Side-chain preferences of a nanobody against a bacterial ABM domain protein

The surface that the nanobody covers on its target, a bacterial ABM domain-containing protein, is a helical stretch bordered by loops and the edge of a strand. All structures and binding effects described here are computed rather than measured, and may be mistaken.

Target sequence: MFARVITVHAQPGKIDEAATVYRDSIIPAAKNQKGFKDAMLLTDPVTGKGISVTLWETEADQKASEASGYVSQQLAKIVPLLAGPPVRESFVVSAKG

Starting nanobody: QVQLQESGGGLVQAGGSLRLSCAASGNDFRILFTGWYRQAPGKERELVAGIDSYGITYYADSVKGRFTISRDNAKNTVYLQMNSLKPEDTAVYYCAVYAVNRRDPSDDYFYWGQGTQVTVSS

In silico complex, binder last:
Amino acid sequence: MFARVITVHAQPGKIDEAATVYRDSIIPAAKNQKGFKDAMLLTDPVTGKGISVTLWETEADQKASEASGYVSQQLAKIVPLLAGPPVRESFVVSAKG
Amino acid sequence: QVQLQESGGGLVQAGGSLRLSCAASGNDFRILFTGWYRQAPGKERELVAGIDSYGITYYADSVKGRFTISRDNAKNTVYLQMNSLKPEDTAVYYCAVYAVNRRDPSDDYFYWGQGTQVTVSS
């Protein structure tokens, strides 16, 4: 199982709108992707920092979601609410409870 | 990869106007969002105005009604018309794009220009 982690910082007062876009638009689109397992958005409403964690069954499924343009399409929904660039990282899920 | 050329900054008196330009060049890219960001000394960079691939515009509350973002798709150029300038608008203004490689959508990137200084004297 693999994770894509995207760290963002929302503009002042925009973190709740970003969370709404994530819940109402990004998560539903993620559920249509092959190998999608789960998603969560962690937010700090004081700082406007957000961390998106998406879980994928295989590395191939995660990479296919990037190669299809799916990831950039979702990021484009959020970028107008951000103060700066998102940071994207990939991980192996070594433990999960 | 995209290259950005910013222009139009300078010194202006309060109440004046400036027009910033951001021309994009390069091969095999598609721009999904263009934004103008600003950073004043000792402050964090903030989005001032943006325009997405559908033409939807975004503005910081502090500039609504004074600044207008527009795009000329034939020239791959985005403009920021800044009217009724105030001393608090003084900052380095950066053009930035969120773009993808047309031939490899996994190759997406956020690219910054060099910045242009805007100074508004009281």

Numbering is sequential along each chain and follows no antibody scheme. The target's helical stretch runs from Glu66 to Pro80, with Pro85, Pro86 and Arg88 beyond it. Each step mutates the reference, meaning the best design so far, which is initially the starting nanobody.

The first step, Phe33→Ile in CDR1, is predicted to reduce affinity sharply. The original ring rests on the target's Val79 and Pro80, whereas the variant has no reliable bound arrangement. A shorter, branched side chain probably covers this nonpolar patch less well.

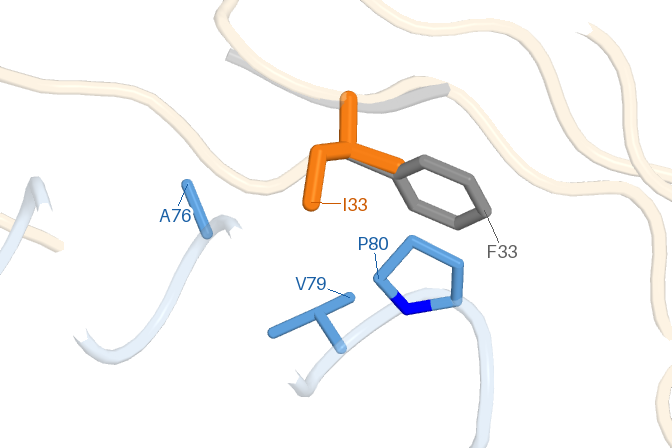
Phe33→Ile, overlaid on the earlier pose, near target Ala76, Val79 and Pro80, with the old side chain gray, the new one orange and target residues blue. Only one of the repeated predictions is pictured each time, with dashes for its possible hydrogen bonds; the discussion ignores those that don't recur across predictions.

For Phe110→Val in CDR3, modelled binding is much weaker than that of the reference. Phenylalanine lies against the target's Val79 and Pro85, bridging helix and loop. Valine may be too small to span them, although the variant's placement is too uncertain to show this.

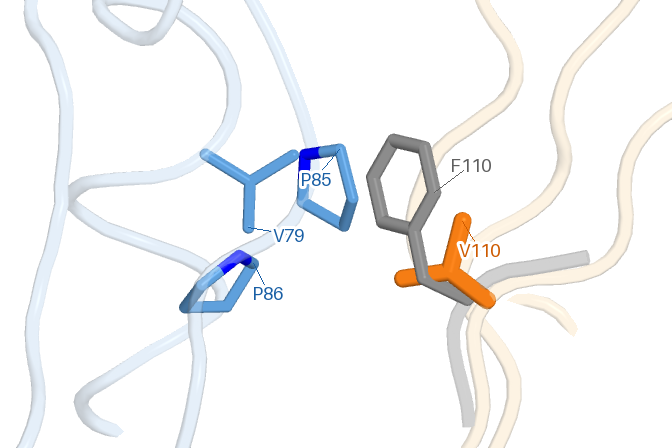
Phe110→Val, overlaid on the earlier pose, near target Val79, Pro85 and Pro86.

The Phe33→Met variant is expected to bind far worse. Methionine is hydrophobic and flexible but offers the target's Val79 and Pro80 no flat face, and no dependable complex emerges.

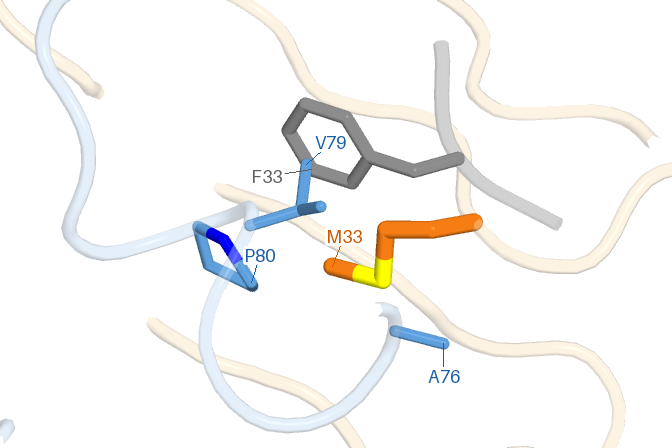
Phe33→Met beside target Ala76, Val79 and Pro80.

Ser106→Ala, in CDR3, is predicted to enhance affinity. Both residues touch the target's Glu66 and form a backbone-to-backbone hydrogen bond with it, so the contacts do not explain the gain. Possibly the serine hydroxyl costs something to desolvate and earns little in return. This variant becomes the reference.

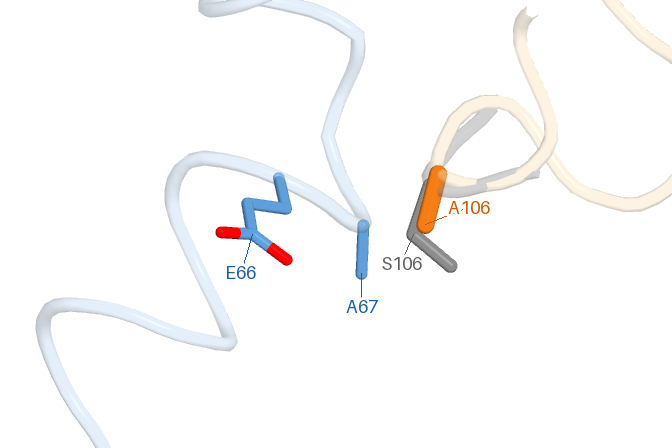
Ser106→Ala beside target Glu66 and Ala67.

With Tyr98→Ile, also in CDR3, computed binding falls well below that of the reference. Tyrosine lies across the target's Ser72, Leu75, Ala76 and Val79, some two turns of helix. Isoleucine presumably cannot cover so much, and the model finds no convincing way to dock the variant.

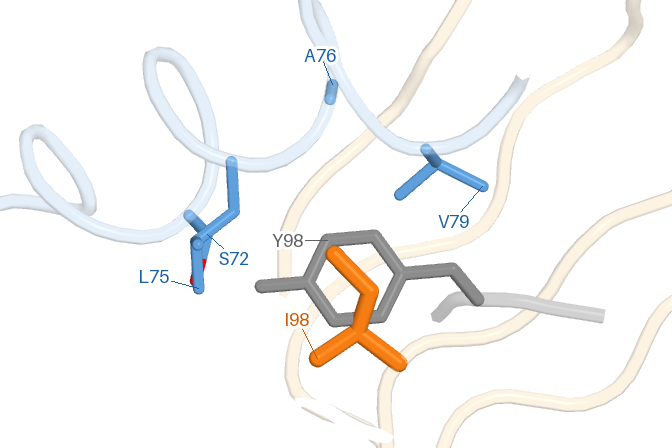
Tyr98→Ile beside target Ser72, Leu75, Ala76 and Val79.

The Phe33→Leu variant is expected to bind much worse. Leucine branches at the same carbon as phenylalanine, yet its position on the target is unresolved. Hydrophobicity alone seems insufficient over the target's Val79 and Pro80.

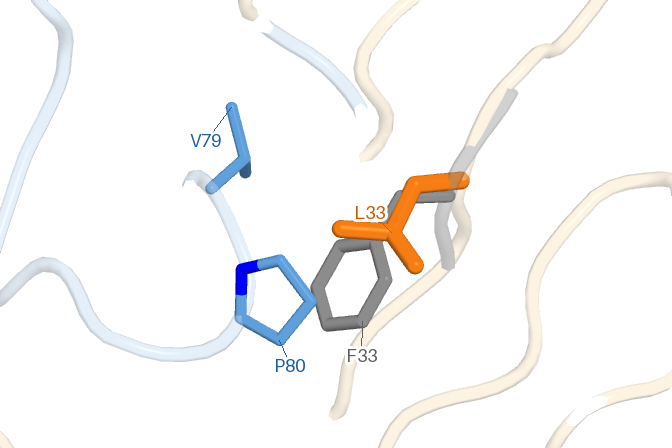
Phe33→Leu beside target Val79 and Pro80.

Asp108→Ser, in CDR3, is predicted to reduce affinity greatly. Aspartate touches the target's Ser72 and forms a salt bridge with its Arg88. Serine is shorter and neutral, and the variant lacks a trustworthy pose, plausibly because the charge pair helps anchor the loop.

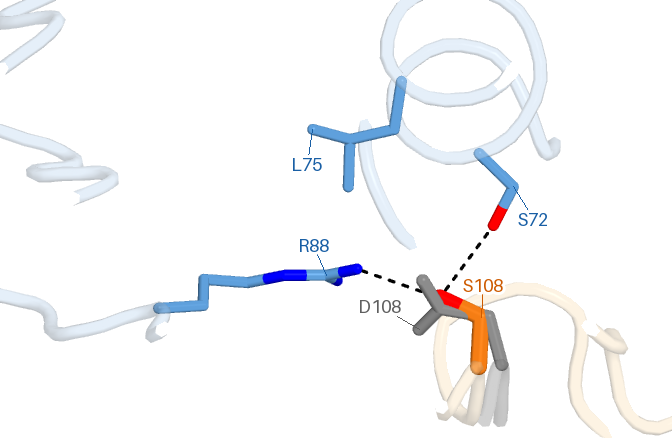
Asp108→Ser beside target Ser72, Leu75 and Arg88.

For Pro105→Leu in CDR3, modelled binding is stronger than that of the reference. In that reference, proline only grazes the target's Glu66 to Gly69 and Ser72, whereas leucine settles against Ser68 and Gly69. These small residues leave the main chain exposed, and leucine may have the reach and shape to lie on it. The mutation is carried forward.

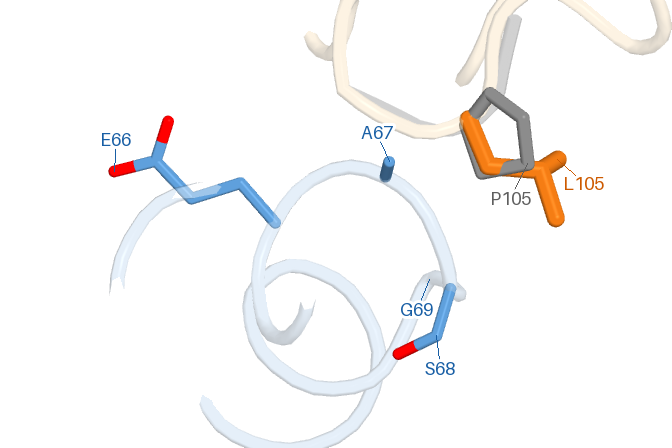
Pro105→Leu beside target Glu66, Ala67, Ser68 and Gly69.

The Ile56→Lys variant, altered in CDR2, is expected to bind better. Neither side chain keeps a persistent contact with the target, so the interface offers no explanation. Lysine joins Leu105 and Ala106 in the reference.

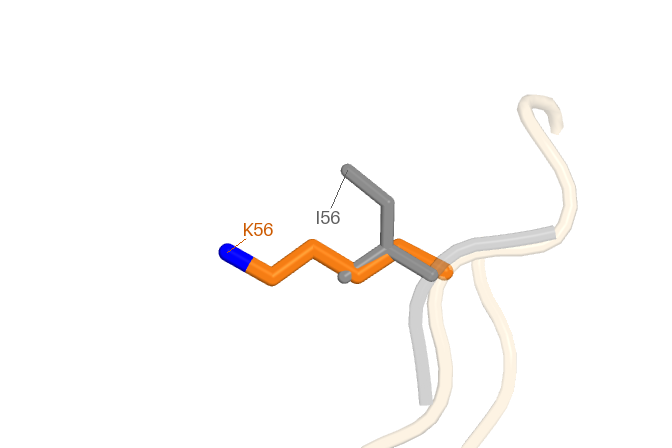
Ile56→Lys, with no target residue close enough to be drawn.

Leu105→Arg is predicted to reduce affinity substantially. Arginine still lies on the target's Ser68 and Gly69 and even adds a hydrogen bond to the Ser68 backbone. The contacts alone do not account for the loss, but one such bond may not repay the cost of confining a long, charged side chain.

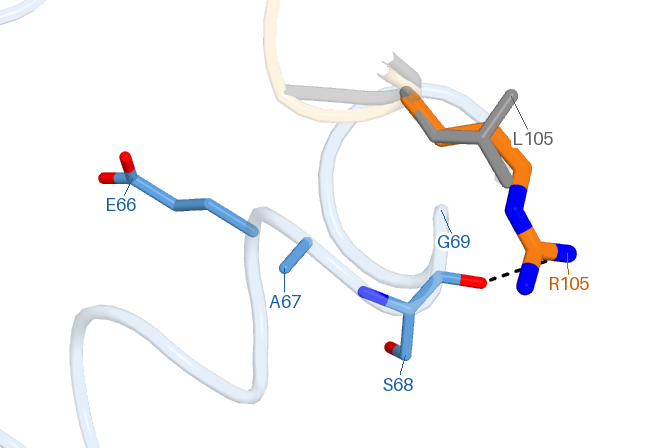
Leu105→Arg beside target Glu66, Ala67, Ser68 and Gly69.

When Tyr98→Ile is made on the present reference, computed binding is again far weaker. No credible complex replaces the one in which tyrosine covers the target's Ser72, Leu75, Ala76 and Val79. The gains elsewhere apparently cannot compensate for this ring.

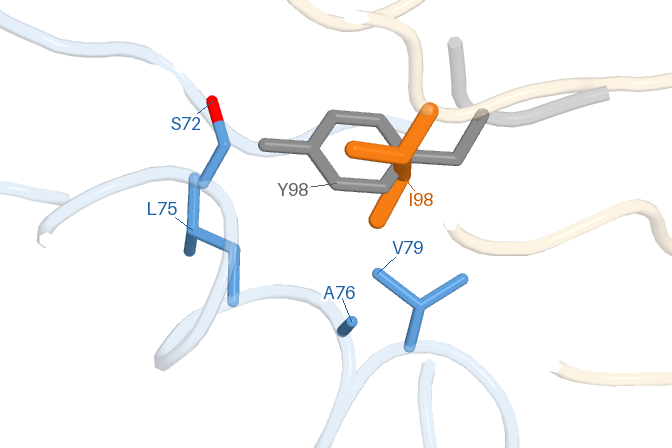
Tyr98→Ile in the updated nanobody, beside target Ser72, Leu75, Ala76 and Val79.

The Phe33→Met variant of this reference is expected to bind much worse. This time methionine can be placed, and it touches the target's Val79 and Pro80 just as phenylalanine does. Having the same neighbours need not mean the same fit, and the breadth and rigidity of the ring may be what counts.

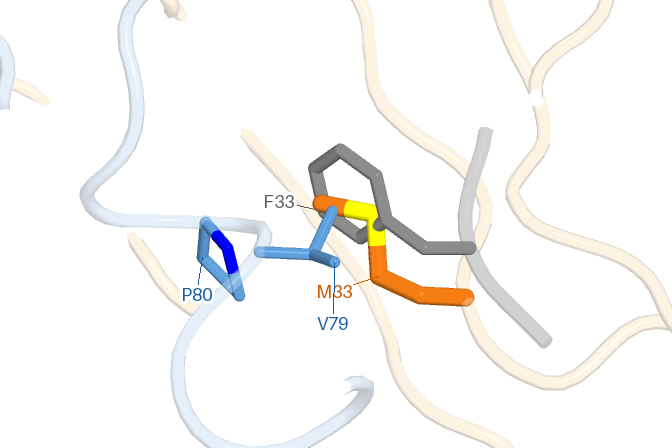
Phe33→Met in the updated nanobody, beside target Val79 and Pro80.

Asp108→Leu is predicted to reduce affinity severely. Leucine still touches the target's Ser72 but cannot form the salt bridge with Arg88. In addition, the binder's Tyr98 loses target Ser72, and its Phe110 loses target Val79 and Pro86. Together with the serine result, this suggests that the charge pair holds neighbouring CDR3 residues in place.

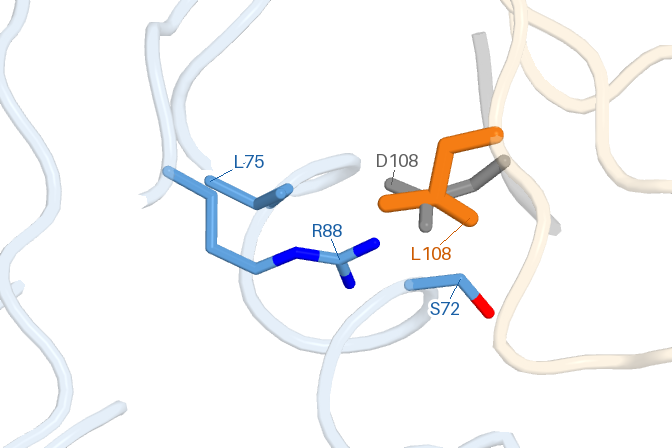
Asp108→Leu beside target Ser72, Leu75 and Arg88.

For Leu105→Ile, modelled binding is much weaker than that of the reference. Isoleucine keeps the contacts with the target's Ser68 and Gly69 and adds Ala67, but the binder's Ala106 loses its backbone hydrogen bond to target Glu66. Branching next to the main chain may shift the loop enough to break this bond.

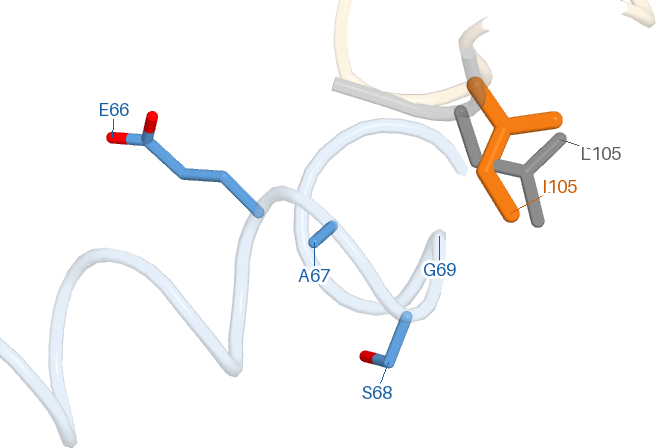
Leu105→Ile beside target Glu66, Ala67, Ser68 and Gly69.

The Phe33→Asp variant is expected to bind far worse. Aspartate touches the target's Ala76 as well as Val79 and Pro80, but none of these side chains can satisfy a carboxylate. Burying a charge probably compounds the loss of the ring.

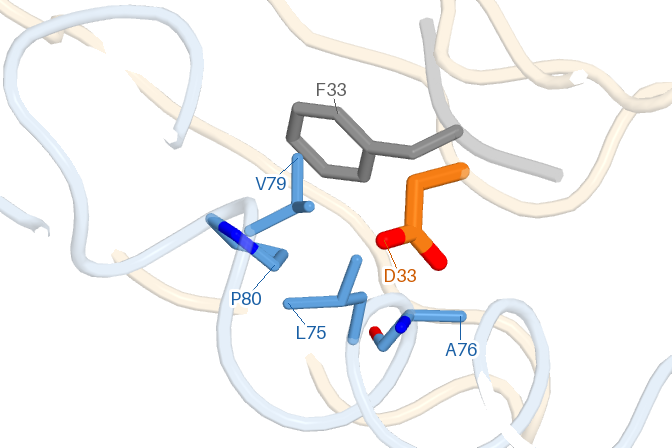
Phe33→Asp beside target Leu75, Ala76, Val79 and Pro80.

Ala106→Val is predicted to cause a large drop in affinity. In the reference, alanine touches the target's Glu66 and uses its backbone to hydrogen-bond to both Glu66 and Arg88. Valine retains no lasting contact with the target, which suggests that its branched side chain prevents the close approach that serine and alanine allow.

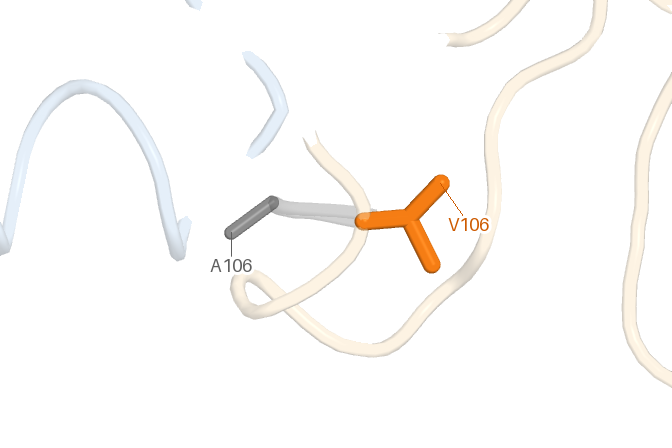
Ala106→Val, with the earlier binder overlaid on the new pose and no target residue close enough to be drawn.

With Phe110→Asn, computed binding is far weaker than that of the reference. Phenylalanine here covers the target's Val79, Pro85 and Pro86, whereas asparagine reaches only Pro85, and the binder's Asp108 also loses target Ser72. Like valine, this smaller residue seems unable to span the nonpolar surface, and its amide is chemically ill suited to it.

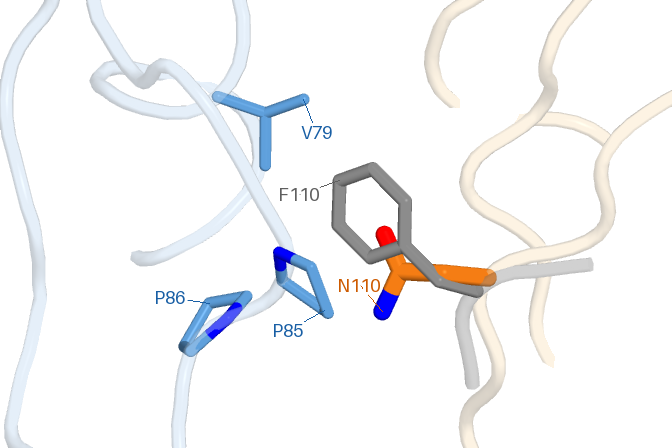
Phe110→Asn beside target Val79, Pro85 and Pro86.

The best design overall therefore carries Ile56→Lys, Pro105→Leu and Ser106→Ala. It is predicted to bind far better than the starting nanobody, and its interface is modelled with confidence.

Final nanobody: QVQLQESGGGLVQAGGSLRLSCAASGNDFRILFTGWYRQAPGKERELVAGIDSYGKTYYADSVKGRFTISRDNAKNTVYLQMNSLKPEDTAVYYCAVYAVNRRDLADDYFYWGQGTQVTVSS

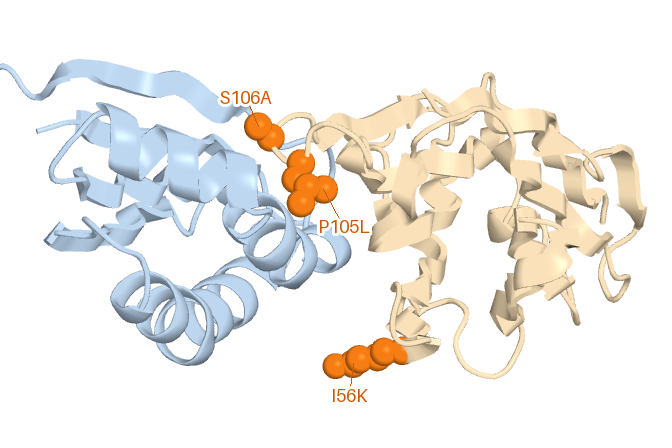
The final complex, with the target pale blue, the nanobody pale orange and the side chains that differ from the start as orange spheres.

The predictions favor a binder that lays three aromatic rings on this target: Tyr98 along the helix from Ser72 to Val79, Phe33 over Val79 and Pro80, and Phe110 between Val79 and the Pro85–Pro86 loop. Every replacement tried at these positions is much poorer, though none is itself aromatic. The binder's Leu32, Leu47 and Tyr58 add contacts whose importance is untested.

At the other end of the helical stretch, the predictions favor an acidic residue at binder position 108 to pair with target Arg88, a small one at 106, preferably alanine, whose backbone can reach target Glu66, and leucine at 105 over target Ser68 and Gly69. Lysine is preferred to isoleucine at binder position 56, for no evident reason. The changes to avoid are removing a ring, neutralising position 108, placing charge at 33 or 105, and branching next to the backbone at 105 or 106, even when the new side chain adds a contact.